# Nanobody replacements against fumarase E

The target was fumarase E from Shigella flexneri.

Target sequence: MATLTEDDVLEQLDAQDNLFSFMKTAHSILLQGIRQFLPSLFVDNDEEIVEYAVKPLLAQSGPLDDIDVALRLIYALGKMDKWLYADITHFSQYWHYLNEQDETPGFADDITWDFISNVNSITRNATLYDALKAMKFADFAVWSEARFSGMVKTALTLAVTTTLKELTP

Starting nanobody, numbered sequentially along the chain: QVQLQESGGGLVQPGGSLRLSCAASGFIVFFVEMSWVRQAPGEGREWVSSITPPEGTTYYADSVKGRFTIARDNVKNTLYLLMDSLKSDDTAVYYCARASDDLEGPVLAYWGQGTQVTVSS

Predicted structure:
Amino acid sequence: MATLTEDDVLEQLDAQDNLFSFMKTAHSILLQGIRQFLPSLFVDNDEEIVEYAVKPLLAQSGPLDDIDVALRLIYALGKMDKWLYADITHFSQYWHYLNEQDETPGFADDITWDFISNVNSITRNATLYDALKAMKFADFAVWSEARFSGMVKTALTLAVTTTLKELTP
Amino acid sequence: QVQLQESGGGLVQPGGSLRLSCAASGFIVFFVEMSWVRQAPGEGREWVSSITPPEGTTYYADSVKGRFTIARDNVKNTLYLLMDSLKSDDTAVYYCARASDDLEGPVLAYWGQGTQVTVSS
């Protein structure tokens, strides 16, 4: 019943003050977006099919409660563009990496830069991406780490909201 | 800190196969362009293969096309080179390398120590 709104997503992501909690929240949001999309793949005009087959597949802890599995299914059925599949896949990959670390990187760290450089929804926004590159590779300390971190967080937030819009046709 | 460690080299007969591995730490192999480069005795370095993010498009030198396969494993954070139909002129030290994305343009900025592949009868 509860549908993710852009305002809810922005509020949840803005509340996160470190990369780990941000990526955890982003992962949860993207999983919810995928779960809201998944029913569109299945028949909905037979109450018995919905109740006995569709609902168990979509249930919490069910086979499609794994974002990687669900994403592959959607992509394999031809229901998702390659660039969107890649973006969501990379978000999931980075979250799983962070979740395995004792000490996690921050928004301004090189490994996070490697990640955002591969997010199509960020790199396609030339104005934003050029500004990020200028800050990242500045020759002198014109920008504080806090300002760069804030811009990275904003870019990642826009990537999440862009992705969710593409999942709700 | 970025680290790359190659393994899997050895002595093999012509027509044989090897799988090279490059274990990476300090970065995620899926997020950067990764390459294999080789250096035969007394020669310069020769690019062999690359795999580019985000979709994993692969590229091969003409000399290895159809015989070598570059691959990545996200779980192990490892780059592979699967070498089939090996020939004596494939004998070289094989290095994995990653590109750098800085303002001076992409270069192969980080290299492993290399692993020796020797193809002889």
């Amino acid at each position: 019943m509860a549908t993710l709104t852009e305002d809810d997503v922005l509020e949840q992501l803005d509340a996160q003050d470190n990369l780990f909690s941000f990526m955890k929240t982003a992962h949860s949001i993207l999983l919810q977006g995928i779960r809201q999309f998944l029913p569109s793949l299945f028949v909905d005009n037979d109450e018995e099919i919905v109740e006995y087959a569709v609902k168990p597949l979509l249930a919490q802890s069910g086979p499609l409660d794994d974002i990687d599995v669900a994403l592959r299914l959607i992509y394999a059925l031809g229901k998702m563009d390659k660039w969107l599949y890649a973006d969501i896949t990379h978000f999931s990959q980075y979250w799983h990496y962070l979740n395995e670390q004792d000490e996690t990187p921050g928004f301004a760290d090189d490994i996070t830069w490697d990640f955002i450089s591969n997010v199509n929804s960020i790199t396609r926004n030339a104005t934003l991406y050029d500004a990020l590159k200028a800050m990242k590779f500045a020759d002198f300390a014109v920008w504080s780490e806090a300002r760069f971190s804030g811009m990275v967080k904003t870019a990642l937030t826009l990537a999440v909201t862009t992705t969710l819009k593409e999942l709700t046709p | 800190q970025v680290q790359l460690q190659e393994s899997g080299g050895g002595l093999v007969q012509p027509g044989g196969s090897l799988r090279l591995s490059c274990a990476a730490s300090g970065f995620i192999v899926f997020f950067v362009e990764m390459s294999w480069v080789r250096q035969a005795p007394g020669e310069g370095r020769e690019w062999v293969s690359s795999i580019t993010p985000p979709e994993g498009t692969t590229y091969y030198a003409d000399s290895v096309k159809g015989r070598f396969t570059i691959a990545r494993d996200n779980v192990k954070n490892t780059l592979y080179l699967l070498m089939d139909s090996l020939k004596s002129d494939d004998t070289a030290v094989y290095y994995c390398a990653r590109a750098s994305d800085d303002l001076e343009g992409p270069v192969l900025a980080y290299w492993g120590q290399g692993t020796q592949v020797t193809v002889s009868s």

Every structure and outcome here reflects a computed view of the interface, and none was measured in a laboratory.

## 1. Glu55 to Gln and Asp101 to Leu

Replacing the binder's Glu55 with Gln in CDR2 and Asp101 with Leu in CDR3 seemed unfavorable to predicted binding. Each replacement removed a negative charge, one leaving a polar amide and the other a branched hydrocarbon. Neither this candidate nor the starting design could be placed reliably on the target, so contacts could not explain the decline. The starting design remained the running best.

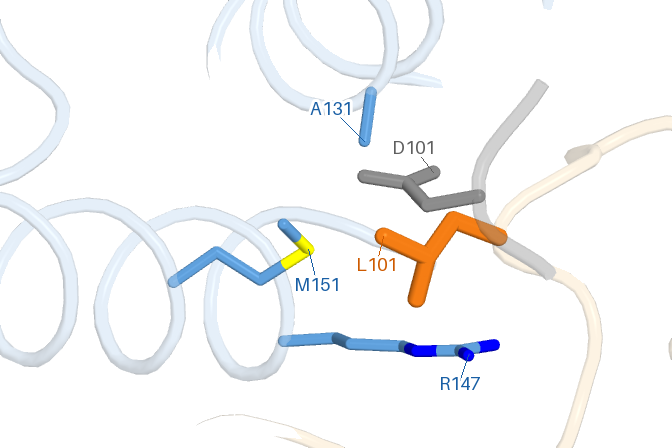
Asp101 to Leu, with the old binder laid onto the new pose, showing the old side chain in gray, the new one in orange, and target Ala131, Arg147 and Met151 in blue. Dashes in these pictures mark polar contacts in a single prediction; some don't hold up in repeat predictions, and the text doesn't count them.

## 2. Phe31 to Met and Pro54 to Asn

For Phe31 to Met in CDR1 with Pro54 to Asn in CDR2, the predicted effect on binding was unfavorable. A flexible chain took the place of an aromatic ring, and CDR2 lost one of the prolines that restricted its backbone. With no dependable pose before or after, the cause stayed unclear. The pair was dropped.

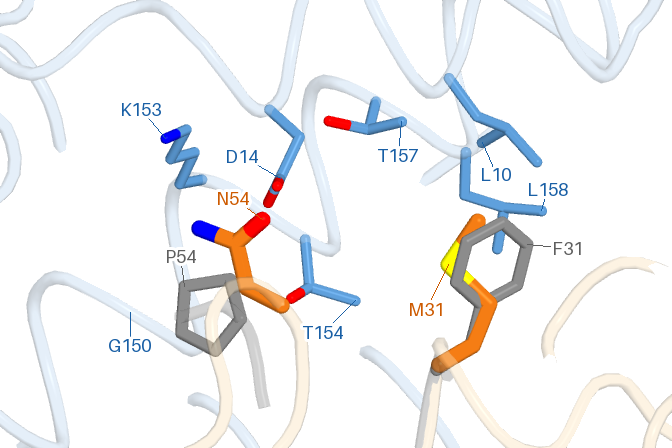
Phe31 to Met and Pro54 to Asn, with the old binder laid onto the new pose, beside target Leu10, Asp14, Gly150, Lys153, Thr154, Thr157 and Leu158.

## 3. Phe31 to His and Val32 to Arg

Consider Phe31 to His and Val32 to Arg, neighbors in CDR1. Together they hurt predicted binding and were not kept. Two hydrophobic side chains became polar, one of them long and positively charged. This may have removed surface suited to burial, although the binder's placement was too uncertain to confirm it.

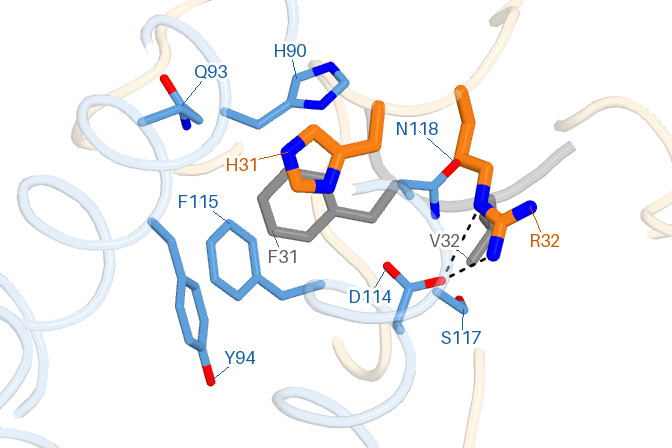
Phe31 to His and Val32 to Arg, with target His90, Gln93, Tyr94, Asp114, Phe115, Ser117 and Asn118.

## 4. Phe31 to Tyr and Pro53 to Gln

With Phe31 to Tyr in CDR1 and Pro53 to Gln in CDR2 included, the binder was expected to underperform the running best. Tyrosine kept the ring and added a hydroxyl, while glutamine allowed the backbone more freedom than proline. No trustworthy contacts emerged to account for the result, and both replacements were set aside.

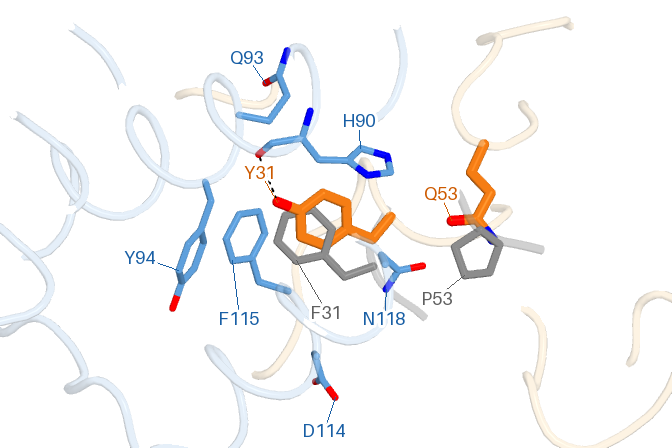
Phe31 to Tyr and Pro53 to Gln, with target His90, Gln93, Tyr94, Asp114, Phe115 and Asn118.

## 5. Phe27 to Tyr and Phe31 to His

The candidate carrying Phe27 to Tyr and Phe31 to His was set against the running best, and its computed binding was inferior. Both CDR1 positions stayed aromatic but gained polar atoms. The pose remained unresolved, and the loss could not be assigned to either replacement. Neither was carried forward.

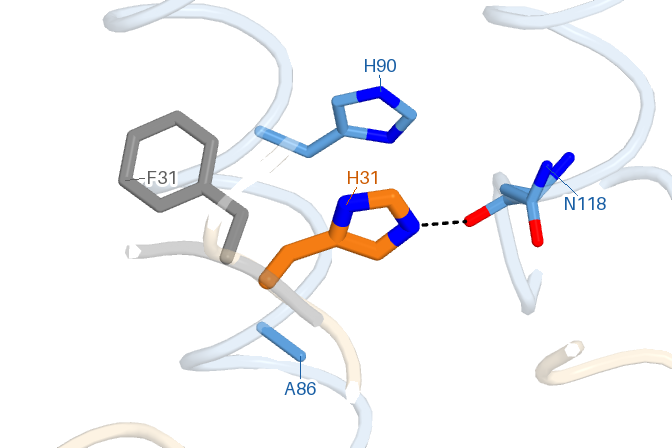
Phe31 to His, with the old binder overlaid on the new pose, beside target Ala86, His90 and Asn118.

## 6. Phe31 to Tyr and Glu55 to Asn

Placed in the running best, Phe31 to Tyr and Glu55 to Asn appeared unfavorable to modelled binding. CDR1 gained a hydroxyl, and CDR2 exchanged an acid for a shorter, neutral amide. There were again no reliable contacts to interpret. As in the first candidate, a pair that put an amide at binder position 55 was discarded.

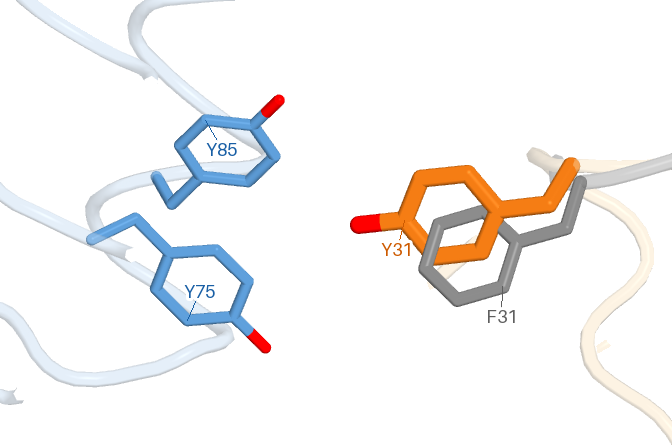
Phe31 to Tyr, with the old binder overlaid on the new pose, beside target Tyr75 and Tyr85.

## 7. Ile28 to Ala and Asp102 to Thr

For Ile28 to Ala in CDR1 with Asp102 to Thr in CDR3, the predicted effect on binding was neutral. One replacement trimmed a hydrophobic side chain and the other removed a charge. A tie between two designs without a settled pose said little about what either position could contribute to a well-formed interface. The running best stayed unchanged.

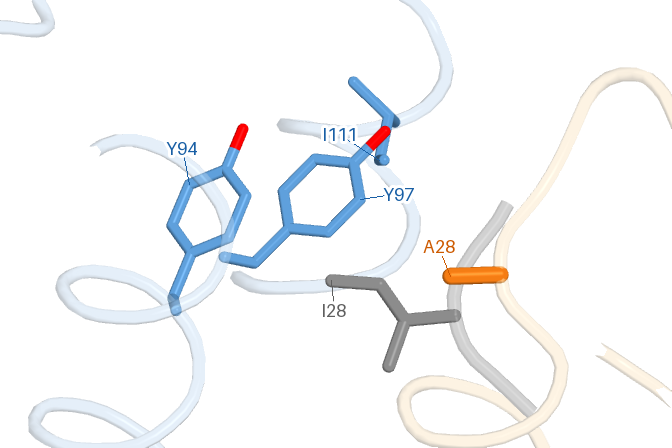
Ile28 to Ala, with target Tyr94, Tyr97 and Ile111.

## 8. Phe31 to His and Pro54 to Thr

Take Phe31 to His in CDR1 together with Pro54 to Thr in CDR2. The pair weakened predicted binding and was dropped, with no reliable pose to show why. Histidine at binder position 31 had now fared worse alongside three different partners. That suggested it was a poor fit, though it had not been tested alone.

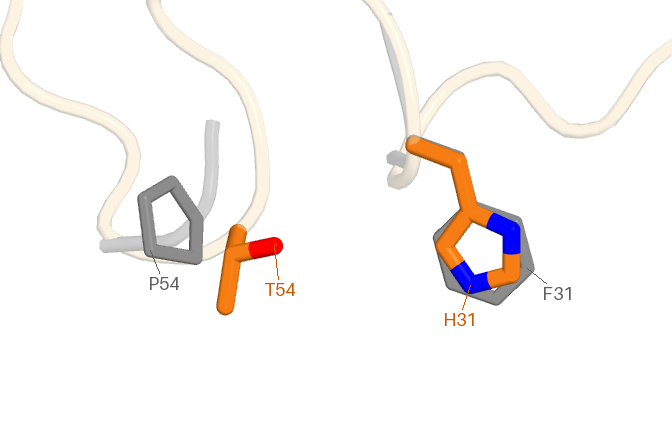
Phe31 to His and Pro54 to Thr, with the old binder laid onto the new pose and no target residue near enough to draw.

## 9. Gly26 to Met and Glu55 to Met

As long as it carried Gly26 to Met in CDR1 and Glu55 to Met in CDR2, the binder was predicted to trail the running best. Glycine permits backbone shapes that other residues resist, so its loss might have masked any benefit at position 55. The uncertain placement left that question open, and the starting design was retained.

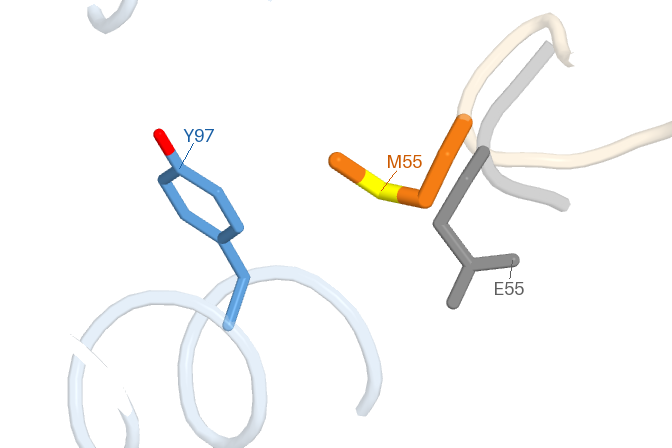
Glu55 to Met, with the old binder superimposed on the new pose, beside target Tyr97.

## 10. Phe31 to Leu and Glu55 to Leu

The candidate with Phe31 to Leu and Glu55 to Leu was compared with the running best, and its predicted binding was superior. Where the old residues had no dependable contacts, both leucines had defined partners. In CDR1, Leu31 nestled against target Tyr94, Ile111, Asp114 and Phe115, and made a backbone hydrogen bond to target Asn118. In CDR2, Leu55 lay along a target helix, against Lys82, Tyr85, Ala86 and Thr89.

Both patches offered nonpolar surface, which plausibly suited a compact, branched hydrocarbon. Shape may have mattered too, since position 31 had already been hydrophobic and methionine at either position had appeared in poorer candidates. Neither leucine could be credited alone, and both entered the new running best.

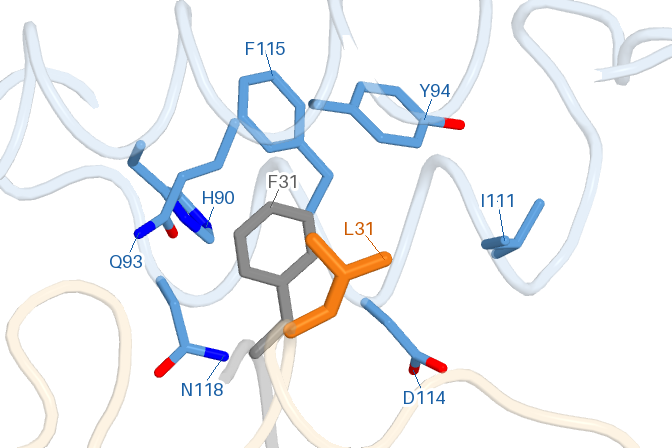
Phe31 to Leu, with target His90, Gln93, Tyr94, Ile111, Asp114, Phe115 and Asn118.

## 11. Asp101 to Ala and Asp102 to Thr

Introduced into CDR3 of the running best, Asp101 to Ala and Asp102 to Thr looked favorable to predicted binding. Binder Asp101 had formed a hydrogen bond with target Tyr129 and rested against target Phe137. Alanine gave up both contacts and met target Trp113 instead. Binder position 102 only grazed target Lys133 and Phe137, before and after.

A carboxylate is costly to pull out of water, so shedding charge beside this aromatic patch may have outweighed the lost hydrogen bond. The earlier candidates with Leu101 or Thr102 had other replacements and no settled pose, so they could not separate the two effects. Both replacements were carried forward.

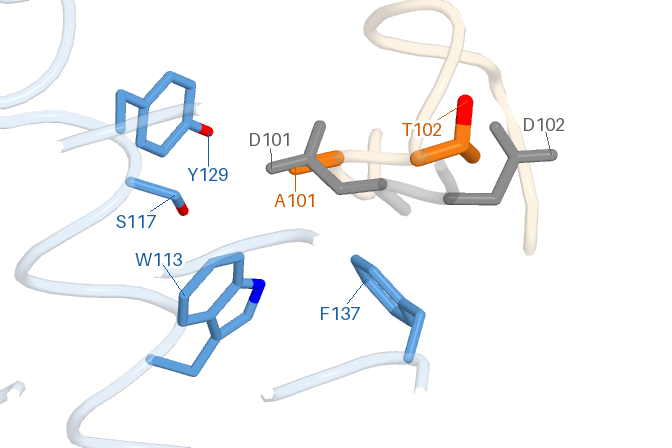
Asp101 to Ala and Asp102 to Thr, with target Trp113, Ser117, Tyr129 and Phe137.

## 12. Thr52 to Ser and Pro106 to Thr

For Thr52 to Ser in CDR2 with Pro106 to Thr in CDR3, the predicted effect on binding was strongly favorable. Neither position touched the target consistently, before or after, so direct contacts did not explain this large gain. Serine removed a methyl group just ahead of binder Pro53 and Pro54, while threonine lifted the backbone restraint of a proline. Either might have helped its loop settle, but that was only an inference. The pair joined the running best.

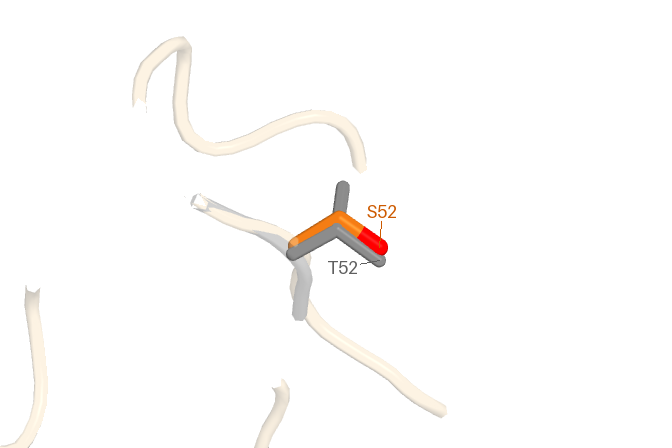
Thr52 to Ser, with no target residue close enough to be shown.

## 13. Thr57 to Asp

Now consider Thr57 to Asp in CDR2. It helped predicted binding slightly. The threonine had only brushed target Lys82, whereas the aspartate formed a salt bridge with it. Because this replacement came alone, the gain could be assigned to it, most likely through the new charge pair. Surface salt bridges compete with water, which may explain the modest size of the effect. Asp57 was kept.

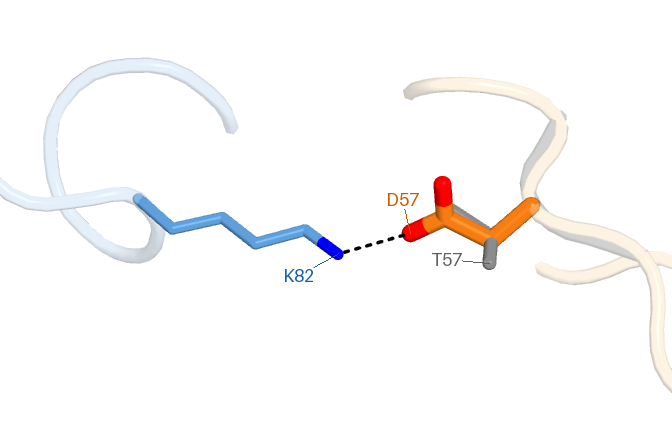
Thr57 to Asp, with target Lys82.

## 14. Val107 to Ile

With Val107 to Ile included in CDR3, the binder was expected to track the running best closely. Isoleucine added one carbon, and neither side chain made lasting contact with the target. Elsewhere, binder Phe30 lost its packing against target Tyr97, with no evident net cost. The running best kept Val107.

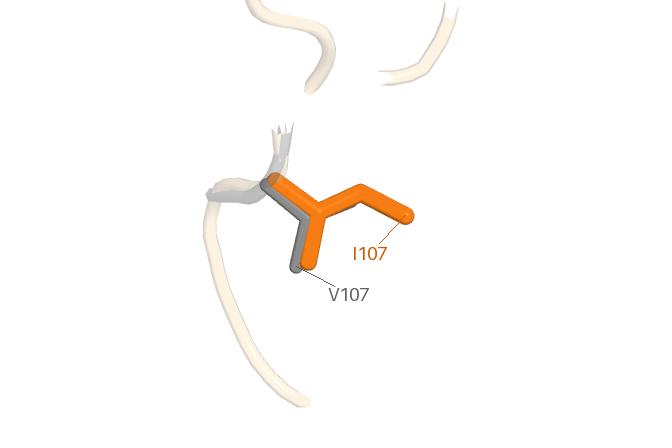
Val107 to Ile, with no target residue near enough to draw.

## The best design and what the target favored

The best design overall was candidate 13: QVQLQESGGGLVQPGGSLRLSCAASGFIVFLVEMSWVRQAPGEGREWVSSISPPLGDTYYADSVKGRFTIARDNVKNTLYLLMDSLKSDDTAVYYCARASATLEGTVLAYWGQGTQVTVSS

It combined Phe31 to Leu, Thr52 to Ser, Glu55 to Leu, Thr57 to Asp, Asp101 to Ala, Asp102 to Thr and Pro106 to Thr. Its predicted binding was far better than that of the starting design, with a confidently modelled interface on the target's helices.

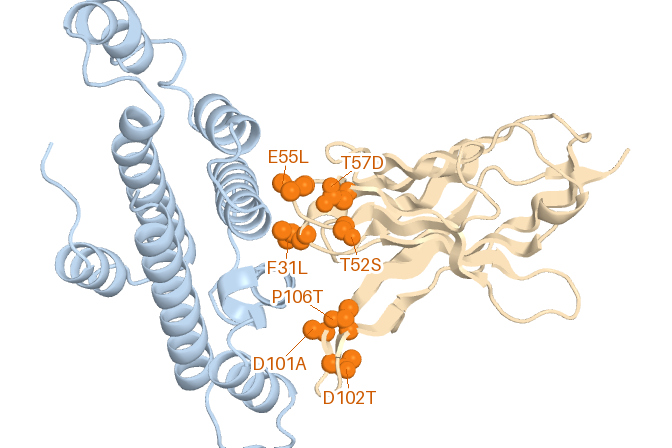
The whole final complex, with the target in pale blue, the binder in pale orange and the side chains that differ from the start as orange spheres.

The predictions favored a largely hydrophobic binding face, with leucine at binder position 31 against target Tyr94, Ile111 and Phe115, and at position 55 against the target helix from Lys82 to Thr89. In CDR1, Ile28 also met target Tyr97 and Ile111, Phe30 met target Gln93 and Tyr97, and Val32 met target Asp114. In CDR2, Pro53 rested on target Asn118, while Pro54 covered target Ala86, Thr89 and His90 and made a backbone hydrogen bond to target Gln93. CDR3 supplied a small Ala101 against target Trp113 and a larger Leu103 against target Lys133 and Phe137.

Charge appeared useful where it had an opposite partner, as with binder Asp57 and target Lys82, or binder Arg98 and target Asp114. Away from direct contact, the predictions strongly favored binder Ser52 and Thr106 as a pair.

The predictions argued against keeping acids at binder position 55 and the 101–102 pair, and against aromatic residues or methionine at 31. Candidates with an amide or methionine at 55, arginine at 32, or no proline at 53 or 54 also fared worse. All of these cautions came from paired replacements, mostly without a reliable pose, so they remained tentative for any single position.